The starting design was a 116-residue nanobody that had no well-defined position on its target, a DUF302 domain-containing protein from Gammaproteobacteria. All structures and effects on binding described here were computed by a prediction model, and none was measured in a laboratory.

Target sequence: MEDKNSISEGRWVRKSSNSVKETADRLLARLDAFPEVMRVARLNQQDIAKLSGEEVNPTECLLIQNTTLVGKLLSANLEAGFELPVRVFIWQADDGQVWVRCTDIDHLDSAYQLNGADGAIAAINSLLPDWLDYMVAAS

Starting nanobody: EVQLQASGGGLVQAGGSLRLSCAASRSITNLIYFGWYRQAPGKQRELVASISSAGRTSYPDSVKGRFAISRDNAENTVYLQMNSLKPEDTAVYYCNTVNKNFEEFWGQGTQVTVSS

In silico complex, binder last:
Amino acid sequence: MEDKNSISEGRWVRKSSNSVKETADRLLARLDAFPEVMRVARLNQQDIAKLSGEEVNPTECLLIQNTTLVGKLLSANLEAGFELPVRVFIWQADDGQVWVRCTDIDHLDSAYQLNGADGAIAAINSLLPDWLDYMVAAS
Amino acid sequence: EVQLQASGGGLVQAGGSLRLSCAASRSITNLIYFGWYRQAPGKQRELVASISSAGRTSYPDSVKGRFAISRDNAENTVYLQMNSLKPEDTAVYYCNTVNKNFEEFWGQGTQVTVSS
Repeated sequence: MEDKNSISEGRWVRKSSNSVKETADRLLARLDAFPEVMRVARLNQQDIAKLSGEEVNPTECLLIQNTTLVGKLLSANLEAGFELPVRVFIWQADDGQVWVRCTDIDHLDSAYQLNGADGAIAAINSLLPDWLDYMVAAS
Repeated sequence: EVQLQASGGGLVQAGGSLRLSCAASRSITNLIYFGWYRQAPGKQRELVASISSAGRTSYPDSVKGRFAISRDNAENTVYLQMNSLKPEDTAVYYCNTVNKNFEEFWGQGTQVTVSS
């Protein structure tokens, strides 16, 4: 019960100063500097829930990936494909705070034994936290 | 395309220090990642330090607090300061980088030997 209210910032989790929509918009704007990153999907999950008659707080999920990095990860272990594309999940909690959480790259590396994908893991580890910081910064 | 030259290895007594250099053939300001790796004979290559273009560093527990990575954009060089060296740090050390097109470039290795 209380653990759902104890989420805290970390390497893959941030508090956002922006609305859910603005937080998502900032990621896409940042990705303009990285044309090799595919914008696979942007899912407005609040809108999707509304189609079934459910009212939920604002929430979106962005799916992103780079074909070169995906290729290196899959060559190391095809089962890691279950965790791809990288997910960036943005939601407004009941207290009004907007949060961002993305795929935990450290867990992916340890869970799938991605030896031989050092460069791909290193690149994701270098970029994704910096992108999270950009997303959540006040405009 | 960038070429990397790693240097600064050598023989050192346990408890000692070494500073490795990784010089790039061109400006490093647009490279998104630098890493230092090591490989001992018969073992898999392992990451020992990394630094992003934003200056974010990372280290495995085995070297955290003993190793420090830094970059000097004016000199197009990345450094690895290795302190409190142990015999198990003996390995060939390699540097690599990744550009914004996600291409990897690797340097030649430099041997570090730590005697007891």

Residues are numbered sequentially along each chain, without an antibody numbering scheme. Each trial made one mutation in the parent, the best design up to that point.

The first trial, E104→T, replaced a glutamate in the nanobody's CDR3 loop with a small, neutral side chain. With the parent's position unsettled, the glutamate's partners were unknown. The mutation was predicted to weaken binding. The variant could not be placed reliably either, so no contact explained the loss.

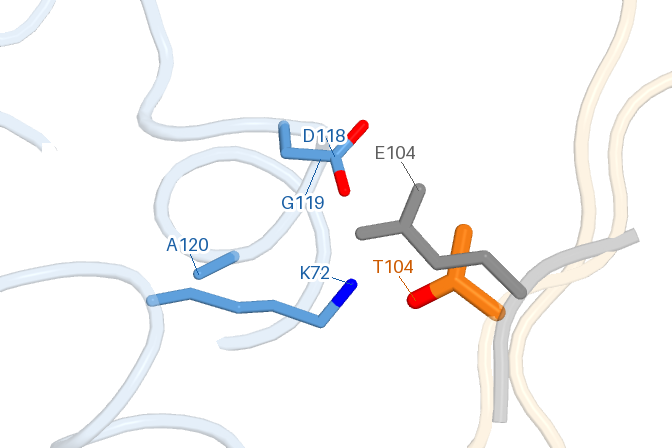
E104→T, with the old side chain in gray, the new one in orange, and target residues K72, D118, G119 and A120 in blue. Only one of the repeated predictions is pictured each time, with dashes for its possible hydrogen bonds; some don't hold up in repeat predictions, and the text doesn't count them.

E104→I exchanged the same glutamate for a branched hydrophobic residue. The variant's modelled grip on the target loosened. Its placement remained uncertain, though like threonine, isoleucine removed a negative charge.

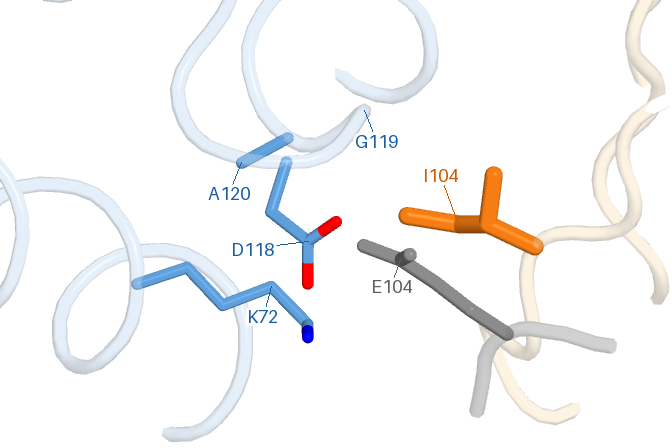
E104→I with target residues K72, D118, G119 and A120.

E104→Y put a large aromatic ring there. Predicted binding after this mutation was reduced, again without a dependable pose. Three quite different neutral residues had fallen short of glutamate, suggesting that its charge mattered.

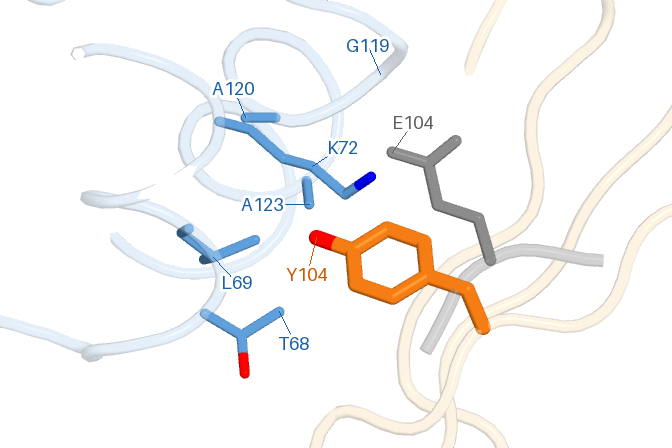
E104→Y with target residues T68, L69, K72, G119, A120 and A123.

A54→Y enlarged a CDR2 alanine whose contacts were likewise unknown. All told, this variant was predicted to bind far more strongly, and it became the parent. The nanobody now took up a definite position, with Y54 hydrogen-bonding to target R30 and lying against R30, F34, L127 and D130. The ring probably anchored CDR2 by covering a partly hydrophobic, partly charged patch too broad for alanine.

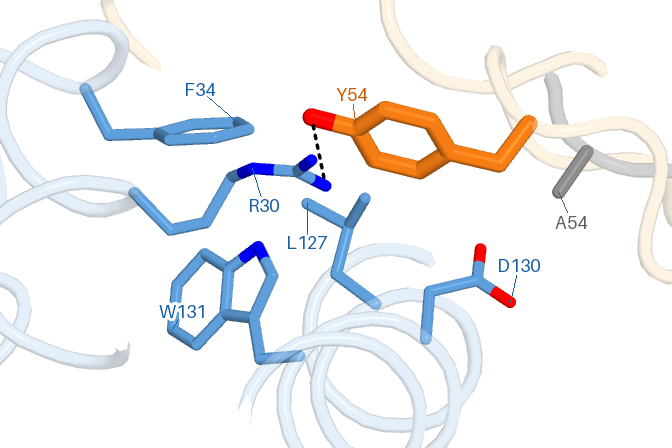
A54→Y with target residues R30, F34, L127, D130 and W131.

R56→Y replaced a CDR2 arginine that formed salt bridges with target D130 and D133, rested on P129 and D130, and lay near the similarly charged R14. The mutation greatly weakened computed binding. The complex lost its defined arrangement, plausibly because a neutral ring could not replace the charge pairing with the two helical aspartates.

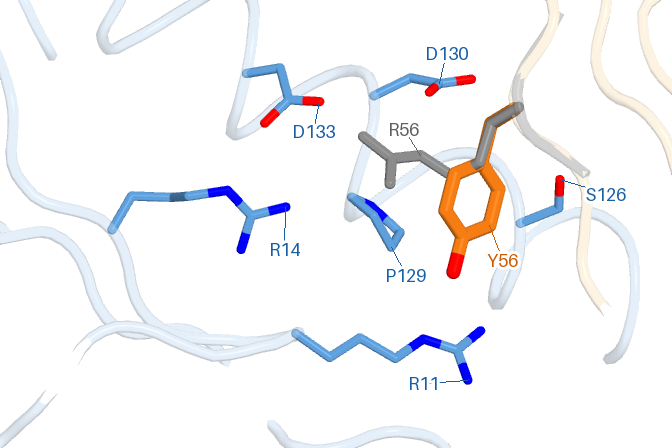
R56→Y laid onto the parent's pose, with target residues R11, R14, S126, P129, D130 and D133.

K100→W introduced a bulky ring in CDR3, where lysine only grazed target A33 and E36. The predicted grip loosened sharply, and no reliable placement emerged. The lysine's sparse contacts did not account for so large a loss, although tryptophan may have been hard for the loop to accommodate.

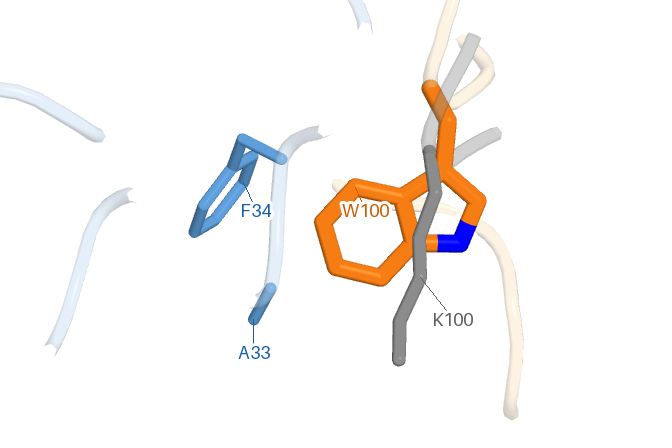
K100→W with target residues A33 and F34.

Y54→H put a smaller, more polar ring in place of the tyrosine that touched target R30, F34, L127 and D130. Modelled binding afterward was essentially unchanged, and the parent kept Y54. The nanobody shifted, with H54 resting on target S126 and D130 and hydrogen-bonding to D130. Binder Y33 left target S126 and gained G119, while binder S52 lost its bond to D130. New hydrogen bonds joined the binder's I32 backbone to target S126 and its Y37 to the target's D118 backbone, and binder R56 moved away from target R14. These gains and losses apparently balanced.

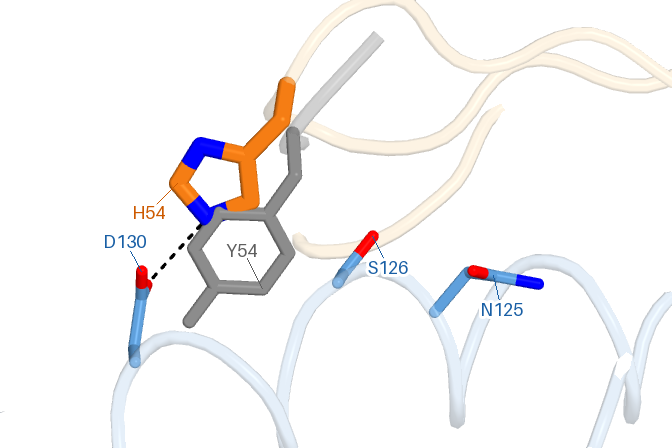
Y54→H, with the parent laid onto the variant's pose, beside target residues N125, S126 and D130.

Y54→W offered the same patch a larger ring, without the hydroxyl of the tyrosine that bonded to target R30. On balance, the variant was expected to bind more weakly. Its position was unresolved, but tyrosine and histidine had both been accommodated, so the fused ring may have been too bulky.

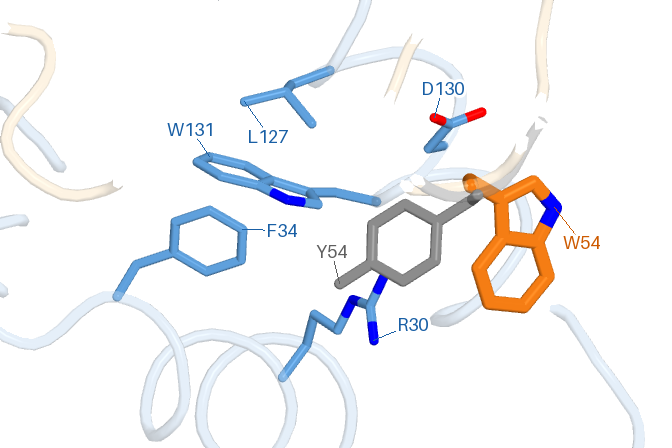
Y54→W with target residues R30, F34, L127, D130 and W131.

Y33→Q removed a CDR1 ring that lay against A122, A123 and S126 on a target helix. The mutation was predicted to weaken binding severely. The nanobody no longer settled in a clear position. Small side chains leave a shallow helical surface, which a broad ring probably covered better than flexible, polar glutamine.

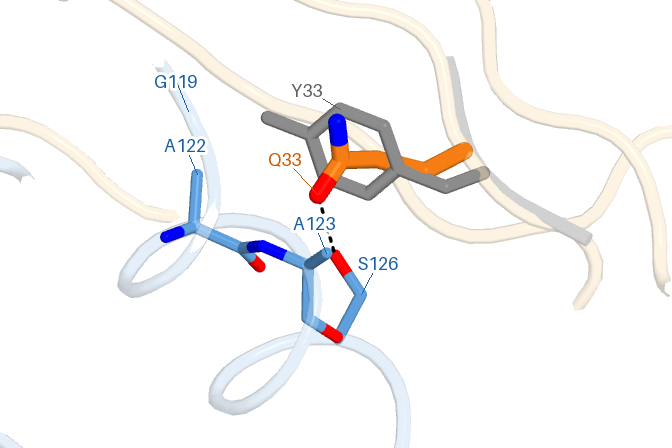
Y33→Q with target residues G119, A122, A123 and S126.

E104→D shortened the CDR3 glutamate by one carbon while retaining its charge. In the parent, E104 formed a salt bridge with target K72, touched G119 and A120 and hydrogen-bonded to their backbone, and sat near the negative D118. The computed grip tightened, and D104 was carried forward with Y54. Aspartate kept only the salt bridge, and binder F102 lost contact with target T68. Together with the neutral substitutions, this pointed to the charge pair as the essential feature. Why the shorter acid did better was unclear, though less repulsion from target D118 in this model may have helped.

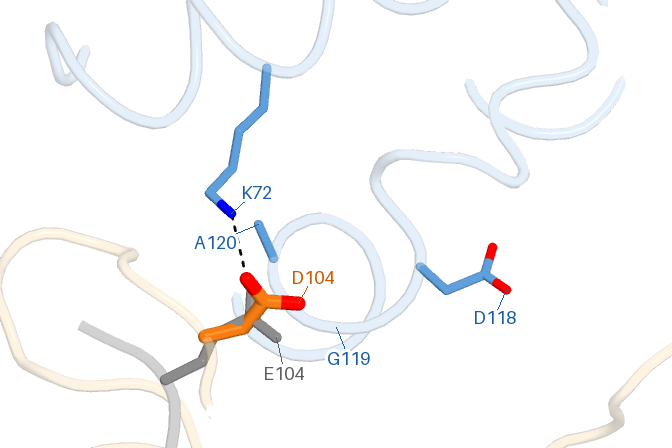
E104→D with target residues K72, D118, G119 and A120.

K100→R exchanged one positive residue for another where the parent's lysine now hydrogen-bonded to the backbone of target A33. Predicted binding after the exchange was about the same, so K100 stayed. Arginine made the same bond, suggesting that either flexible, basic side chain could serve where tryptophan had not.

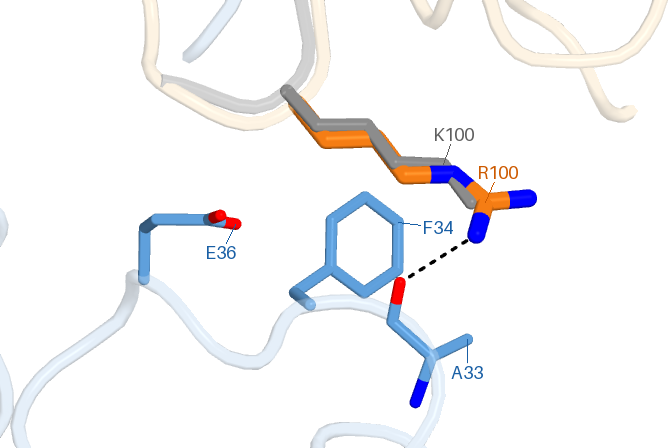
K100→R with target residues A33, F34 and E36.

S52→N replaced a CDR2 serine that hydrogen-bonded to target D130. Overall, the variant was predicted to bind much more strongly, and it became the parent. N52 kept the bond to D130, added bonds to the side chain and backbone of target S126, and touched L127. Binder I32 also reached target L127, while Y54 gained packing and a hydrogen bond with target W131. The longer amide, able both to donate and to accept hydrogen bonds, probably tied together successive helical turns and seated its neighbors more closely.

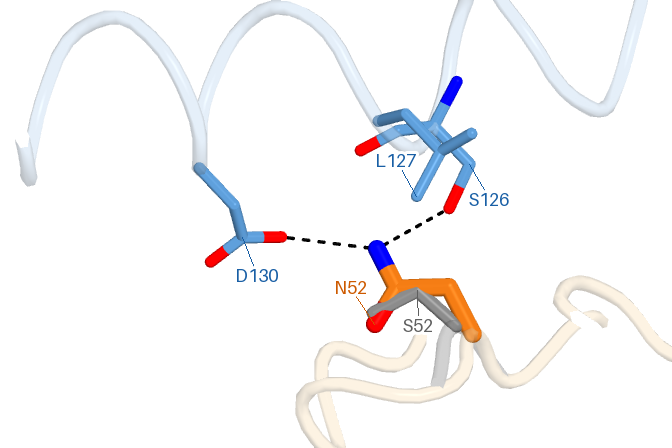
S52→N with target residues S126, L127 and D130.

I32→V trimmed one carbon from a CDR1 residue in contact with target F34 and L127. The mutation left modelled binding effectively unchanged, and I32 was retained. Valine reached both residues, so this hydrophobic contact seemed to tolerate a slightly smaller side chain.

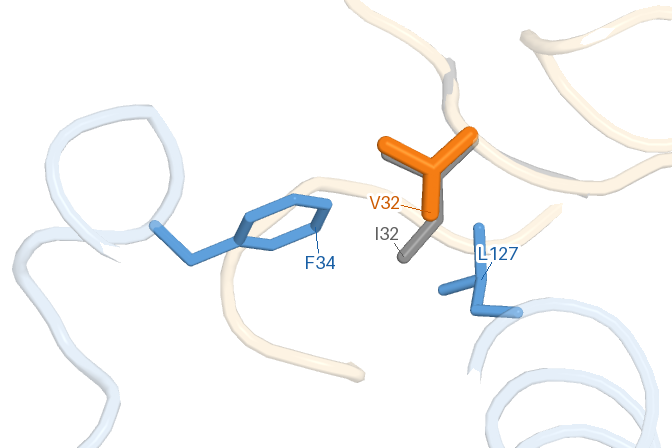
I32→V with target residues F34 and L127.

F102→L replaced a CDR3 ring nestled among target N66, L69, A123, I124 and L127. The variant's predicted grip loosened greatly. Leucine touched N66, T68, L69 and I124 but missed A123 and L127. Binder N101 also lost its hydrogen bond to target N66, and framework Y37 lost contact with target A117, while binder R56 drew away from target R11. Hydrophobicity alone appeared insufficient, with the ring's reach probably needed to span the site.

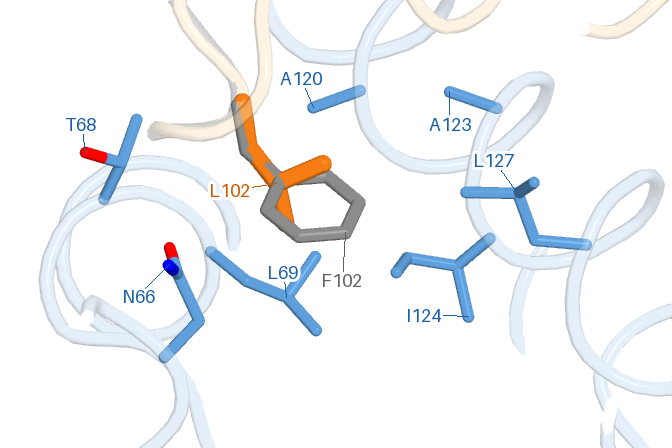
F102→L with target residues N66, T68, L69, A120, A123, I124 and L127.

Y33→I substituted a branched aliphatic residue for the ring covering target A122, A123 and S126. Computed binding after this mutation was reduced. Isoleucine reached only A123, and binder N52 lost contact with target L127, although binder K100 gained a bond to the target's A33 backbone. As with glutamine, the likely cost was the loss of the ring's broad face.

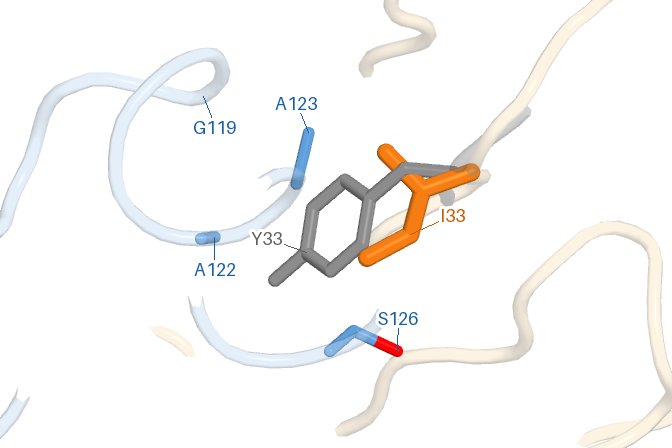
Y33→I with target residues G119, A122, A123 and S126.

R56→Q neutralized the arginine that paired with target D130 and D133 while lying near the positive R11 and R14. All told, the variant was predicted to bind far more weakly. Glutamine touched and hydrogen-bonded to D130, but both salt bridges disappeared, as did binder N52's bond to D130 and binder F102's contact with target L127. Taken with the tyrosine result, this suggested that attraction to the aspartates outweighed any repulsion from the target's arginines.

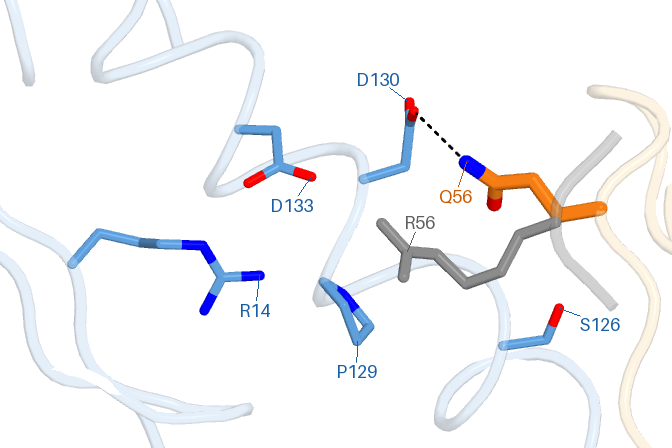
R56→Q with target residues R14, S126, P129, D130 and D133.

The best design combined A54→Y, E104→D and S52→N. It had a confidently modelled interface and was predicted to bind far more strongly than the starting nanobody.

Final nanobody: EVQLQASGGGLVQAGGSLRLSCAASRSITNLIYFGWYRQAPGKQRELVASINSYGRTSYPDSVKGRFAISRDNAENTVYLQMNSLKPEDTAVYYCNTVNKNFEDFWGQGTQVTVSS

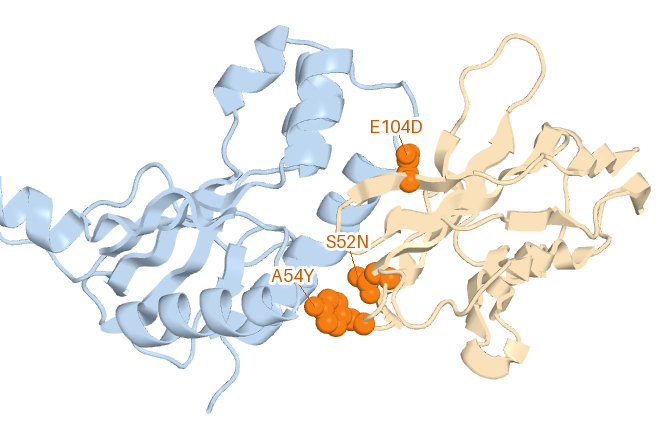
The whole final complex, with the target in pale blue, the nanobody in pale orange, and the mutated side chains N52, Y54 and D104 as orange spheres.

The predictions favored a binder that covered the target's helical stretch from G119 to D133, with a complementary charge near each end. Binder R56 paired with target D130 and D133, while an acid at binder position 104, preferably aspartate, paired with target K72 despite lying near D118 in the final model. Between them, the amide of N52 linked target S126 and D130.

Three aromatic residues supplied much of the packing: Y33 over target A122, A123 and S126; Y54 against R30, L127, D130 and W131; and F102 reaching from N66 and L69 to A123, I124 and L127. Binder Y37, V98 and N101 added contacts but were never varied. Valine at 32, histidine at 54 and arginine at 100 were tolerated without predicted gain, although histidine shifted the pose and was tried only before N52 was present. The predictions argued against neutralizing position 56 or 104, removing the ring at 33 or 102, and placing tryptophan at 54 or 100.